# Minibinder design against a DUF4913 domain-containing protein

The target was a DUF4913 domain-containing protein, with this sequence: MDPSLTGEEYEAVQAAVGEVTRRRVDGTGRTLNSLLHAWAGLVAEVEVGYGWCAAEFSHDRWCRTTLGQVWPLLPARVREMRQPMLDALDDRFRAATVAWPEQELRVAPWWTLRIPRRLAPESEEGVSDHGWPWGWDMMPFPRPDEVEIVDQACEPGV

Its site centered on a helical stretch including A55, S58, H59 and W62, flanked by loops carrying R23 and R30 in one region and M138 to P140 in another.

The binder began as a helical design of 65 residues: SSEFFRLFYEELKKYGKEEKRKILLFFMKAMELIDPDEIESLNEEEQKELILEIIEMFKELEKKQ

Predicted structure:
């Protein structure tokens, strides 16, 4: 529990997260802090070099989509207290990724149409005809010049 | 989660190159909407069933075109 939140604020935050995730607030479900930590973890991983397939990258962004749904439901004071952290993480994610080429006019959350600048595949299979590593070779466009393939990221904590 | 994606890629082996591409793009969209904890709570058989359900959803949408 954040020591700066009142009991009413804490309960309102947990209710908002529970409503969005459709889970009980009983210590086994998501919390605002756990969602922020998941987002921070993905951001850090992408900055180093993302080592998983495109489908897994989409799945890893679920926490940010959930934060987007929770954010307007937060008590105003809580949102104001947490906004600088979210903004900083978002700025880092934008810097570590590029948008899909030729984005559609249709609105999607800005984070859903991003590609890591640094892809660190485990496989030695080489690259596709369009320059993608394994797990990304079905993307509907060639690998942008801004996206590089790097040495596999080190184990966490190395 | 990497076990789940391994199961997905094994299932994709049943399809030709063009269909694999379409299924993968649809699957990517679906993955943005599924809580990772829901996947983690599933055993291997249930994970395989979920993968097949997502692929079937793709096939149903493709028929409407």

All structures and outcomes here are computed predictions, and none has been checked by experiment. Each step modified the working design, the best so far, and its substitutions were carried forward only where stated.

## The central helix and its edges

Step 1 made K29I/D35W/E38Y. Binder D35 had formed a salt bridge with target R30 and rested against W62; binder E38 had grazed target R23, and K29 had no regular partner. My read on the prediction was a probable loss in affinity. The tryptophan spread across target T21, R24, R30, W62 and T66, but that broader contact may not have repaid the lost charge pair.

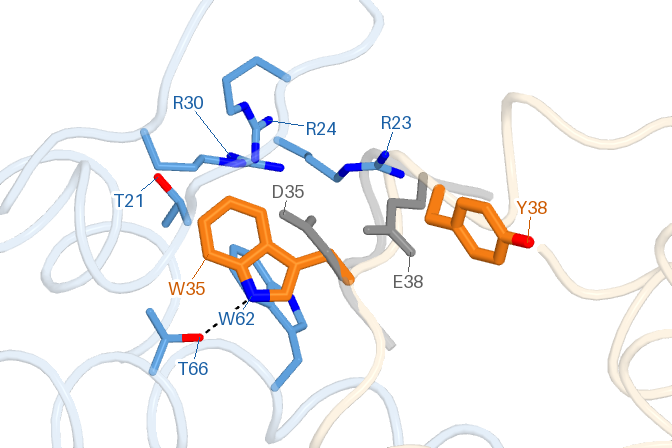
D35W and E38Y near target R23, R30, W62 and T66, with old side chains gray, new ones orange and target residues blue. Throughout, dashed lines are the polar contacts of just the one model drawn; the text follows the consensus of the predictions, so the two can differ.

Step 2 made S1E/L33W/P36Q. Binder S1 had hydrogen-bonded to target E56, L33 had brushed target W62, and P36 had lain against target H59 and W62. The predicted change in binding was a large decrease. E1 and W33 reached target W52 and T65, respectively, while Q36 lost target W62, suggesting that proline's compact ring had fitted better.

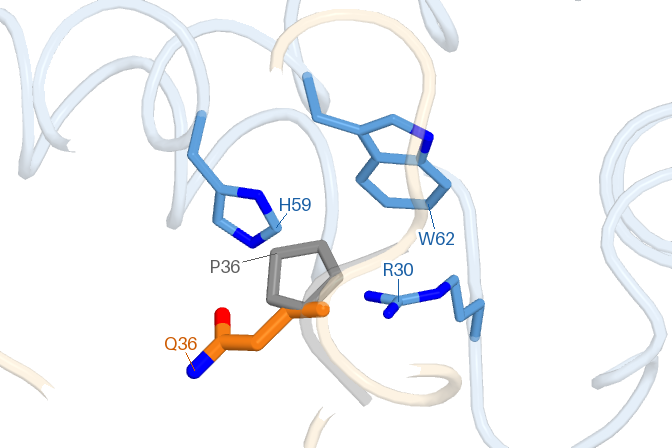
P36Q beside target R30, H59 and W62.

Step 3 made L25I/D37F, where binder L25 had skimmed target P140 and D37 had paired with target R30. The modelled effect on binding was essentially null. I25 met target W100 and F37 lay against target R30, so new packing may have offset the missing salt bridge.

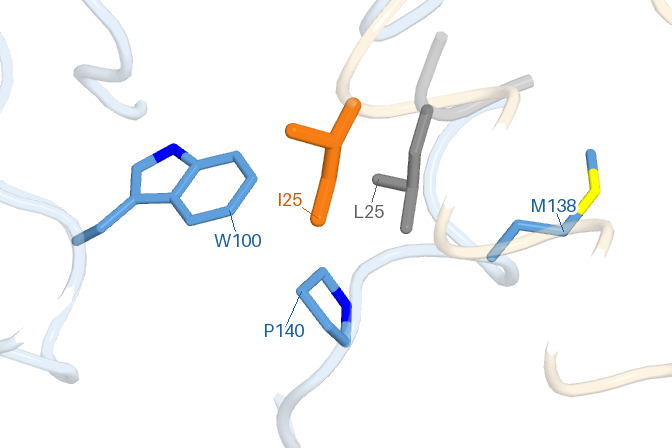
L25I near target W100, M138 and P140.

Step 4 made F27G/M31R in the binder's second helix. F27 had covered target A55, and M31 had touched target S58 and H59. The binder was now predicted to engage the target less readily. R31 contacted target A55 and H59, but glycine supplied no packing, and binder I34 lost its backbone hydrogen bond to H59. Reduced nonpolar cover or a less stable helix could have been responsible.

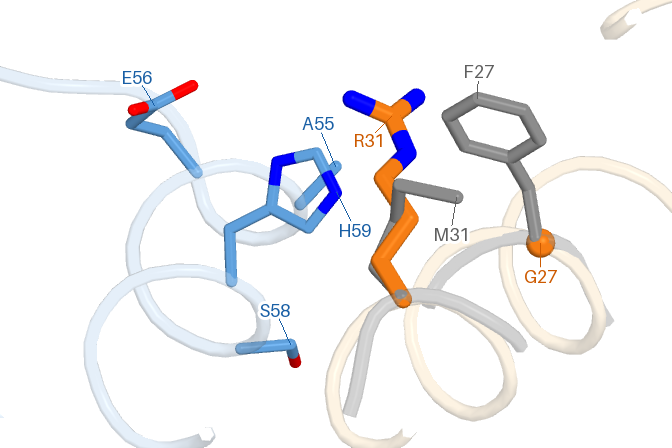
M31R and F27G facing target A55, S58 and H59.

## The binder loop at target H59

Step 5 made I34T/K64Q. Binder I34 had bonded to target H59 through its backbone, while K64, in the fourth helix, had no lasting contact. I read the prediction as a probable gain in affinity, and both substitutions entered the working design. T34 kept the backbone bond and Q64 stayed off the target, so the contacts did not explain the gain.

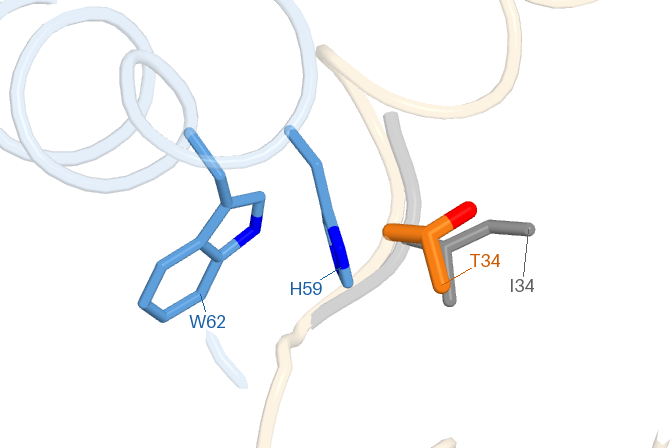
I34T beside target H59 and W62.

Step 6 made S2Y/P36Y. Binder S2 had lightly touched target E56, and P36 had nestled against target H59 and W62. Computed binding decreased sharply. Y2 gained packing with target W52 and E56, but Y36 kept only target H59. Both replacements of the proline had now lost W62, which pointed to a need for its shape or rigidity, although neither was tested alone.

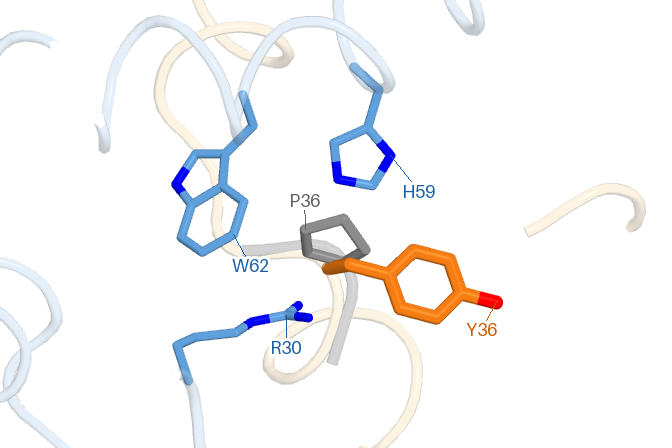
P36Y beside target R30, H59 and W62.

Step 7 made K20F/T34W. Binder K20 had leaned on target M138, and T34 had held the backbone bond to target H59. The predicted effect on binding was strongly unfavorable. W34 preserved that bond without adding contacts, F20 left M138, and binder R21 lost target P140. Weaker packing on that target loop, or excess bulk in the binder loop, may have contributed.

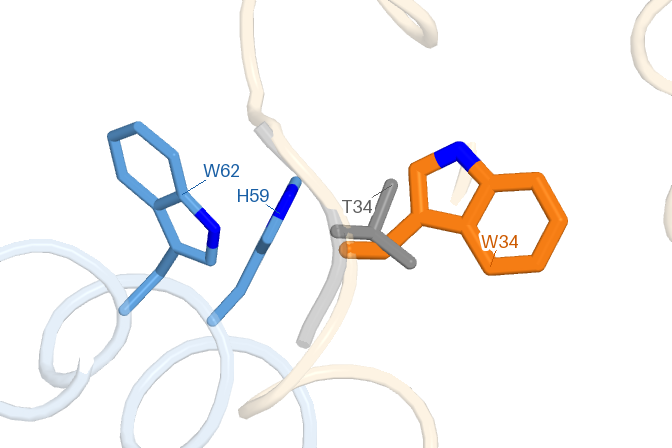
T34W beside target H59 and W62.

## The helical face over target A55 and S58

Step 8 made M28I/E32M. Binder M28 had covered target A54, A55 and S58, while E32 had formed a salt bridge with target R61 and touched T112. My reading was a probable loss in modelled affinity. I28 kept the alanines and reached target M138, and M32 lay along target S58, R61 and T112. Possibly the branched isoleucine suited the helix poorly, or methionine was a poor match for those polar neighbors.

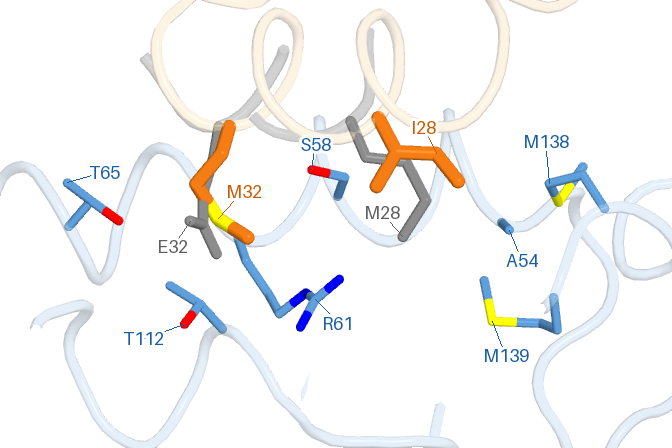
E32M and M28I among target A54, S58, R61, T112 and M138.

Step 9 made F5E/R6E in the first helix. Binder F5 had sat against target C53, A55, E56 and H59, whereas R6 had only grazed target E122. The predicted change was a large decrease in binding. The variant could not be placed reliably on the target, so its contacts were unknown. Replacing a well-packed ring with an acid near target E56 was a plausible cause.

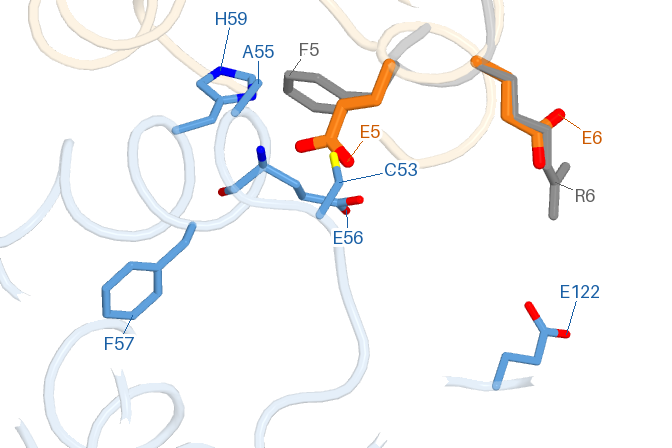
F5E and R6E, laid onto the earlier design's pose, near target C53, A55, E56, H59 and E122.

Step 10 made S2L/M31Q. Binder S2 had brushed target E56, and M31 had rested on target S58 and H59. The computed effect on binding was strongly unfavorable. L2 remained marginal, Q31 hydrogen-bonded to target H59, and binder K20 lost target M138. Together with M31R, this suggested that position 31 preferred a nonpolar side chain, even over an added hydrogen bond.

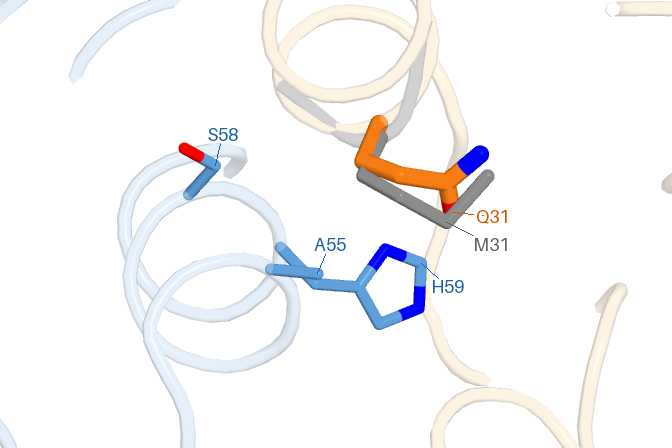
M31Q facing target A55, S58 and H59.

Step 11 made K29E/E32N. Binder K29 had lacked a steady partner, and E32 had engaged target R61 and T112. The binder was now expected to bind more readily, and both substitutions were kept. N32 hydrogen-bonded to target T65 and the S58 backbone, E29 just reached target S58, and binder M28 gained target M139 and a backbone bond to S58. The short amide may have fitted this polar spot better than glutamate or methionine, though its share could not be separated from the charge reversal at 29.

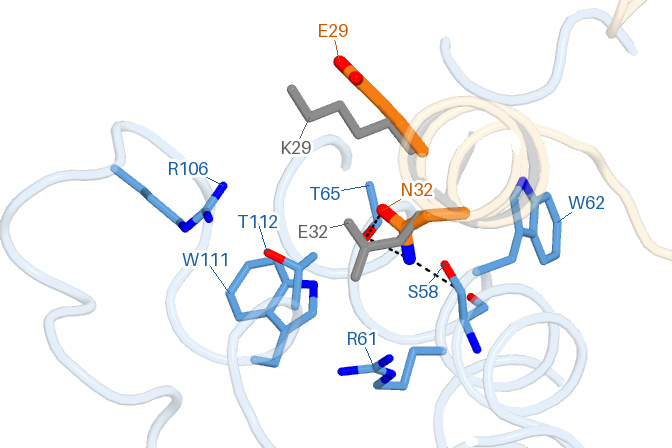
E32N and K29E among target S58, R61, T65, R106 and T112.

## The binder's N-terminus and the flanking target loops

Step 12 made S2G/M57K. Binder S2 had skimmed target E56, and binder M57 had made no consistent contact. I read the prediction as probably no real difference in affinity. Neither new residue engaged the target, consistent with both positions being peripheral.

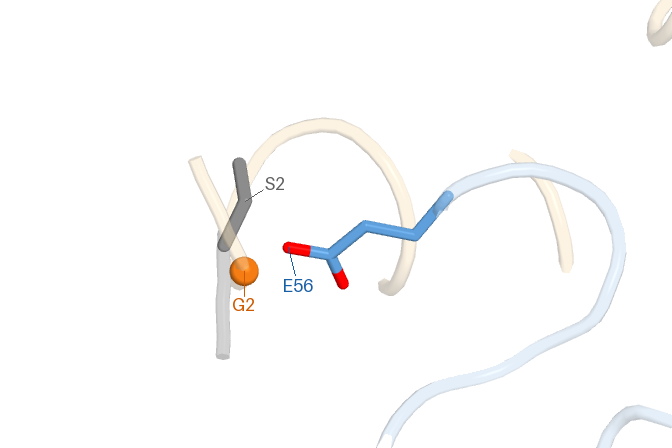
S2G near target E56.

Step 13 made S1N/S2T/Y9F. Binder S1 had contacted target W52 and E56, and S2 had grazed the latter. Binder Y9 had touched target C53, A55, W134 and G135, hydrogen-bonding to the G135 backbone. Predicted binding decreased. F9 packed against target C53, W134 and M138 but lacked the bonding hydroxyl, while N1 and T2 made only glancing contacts. Either the missing hydroxyl or the looser terminus could have mattered.

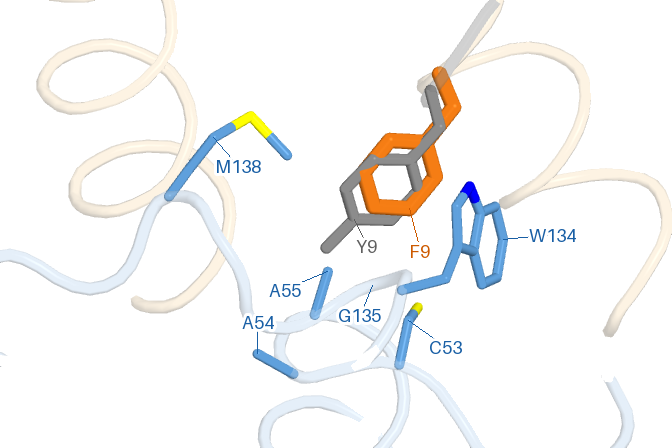
Y9F among target C53, A55, W134, G135 and M138.

Step 14 made Y9D/K20L/D37T. Binder Y9 had spanned target A55 and G135, K20 had touched target M138, and D37 had paired with target R23 and R30. The modelled effect on binding was unfavorable. D9 scarcely reached target W134, L20 lost contact, and T37 only brushed target R30. Several regions loosened together, so the cost may have been shared.

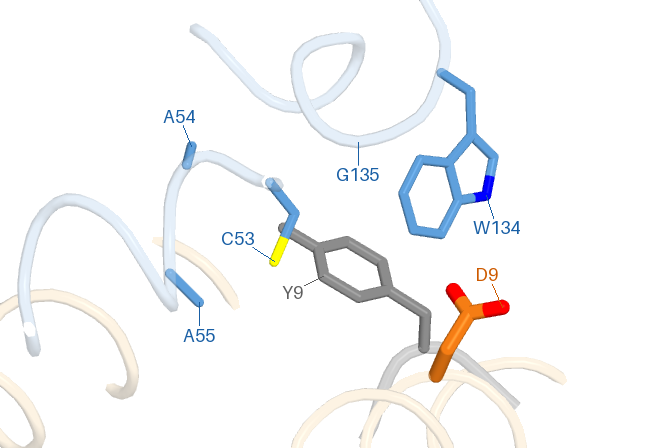
Y9D near target C53, A55, W134 and G135.

Step 15 made E19Q/K20Q/E38V. Of these binder residues, only K20 had a steady partner, target M138. The binder was now predicted to bind more readily, and all three substitutions were kept. Q20 retained M138, unlike phenylalanine or leucine earlier, while Q19 and V38 stayed clear of the target. No new contact accounted for the gain.

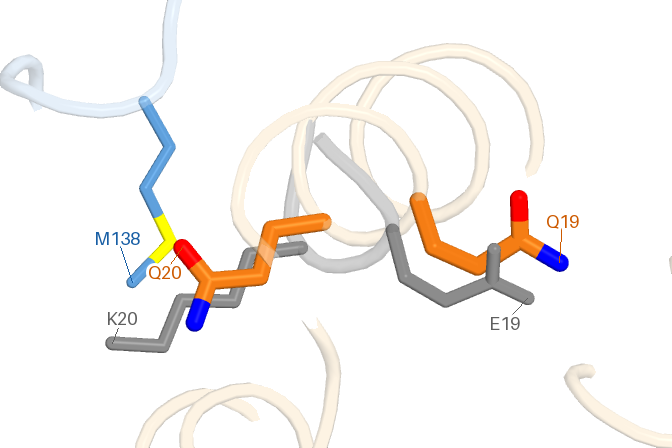
K20Q and E19Q with target M138.

Step 16 made E29Y/L33A/D35E. Binder E29 had by then paired with target R106, and L33 had grazed target W62, T65 and Q69. Binder D35 had bridged target R23 and R30 while touching W62. Computed binding showed a large decrease. Y29 and A33 made no steady contacts, E35 kept target R30 and W62 but lost R23, and packing thinned along the binder's second helix. The lost charge pairs probably contributed.

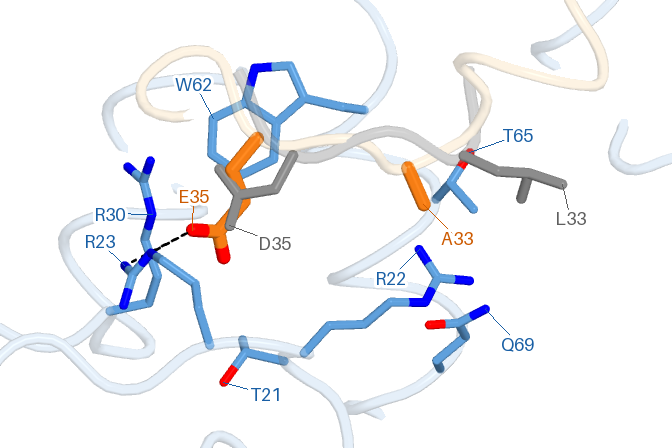
D35E and L33A near target R23, R30, W62, T65 and Q69.

## The interface as a whole

The best design came from step 15. It carried E19Q/K20Q/K29E/E32N/I34T/E38V/K64Q and was predicted to be far better than the start, with a confidently modelled interface.

Final sequence: SSEFFRLFYEELKKYGKEQQRKILLFFMEAMNLTDPDVIESLNEEEQKELILEIIEMFKELEKQQ

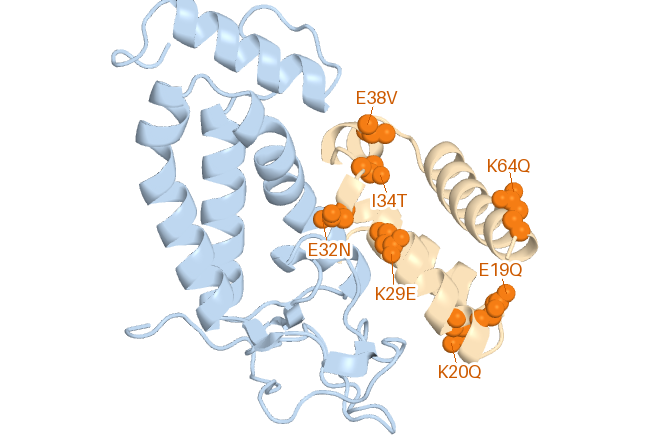
The final complex, with the target pale blue, the binder pale orange and side chains that differ from the start as orange spheres.

The predictions favored a nonpolar center, with binder F5, F27, M28 and M31 covering the target from C53 to H59. They also favored tyrosine at binder position 9, bonded to the backbone of target A55 and G135, and proline at 36, against target H59 and W62.

Around that center, the preferred binder residues were polar: Q20 at target M138, N32 at target S58 and T65, and T34 with its backbone bond to target H59. Acids met the target's arginines, E29 at R106 and D35 and D37 at R23 and R30, although D37 was once replaced without net cost.

Since every step combined substitutions, these preferences remained inferences. The predictions argued against charged or polar replacements in the center, bulky aromatics at binder positions 34 to 36, and giving up the proline or the tyrosine hydroxyl.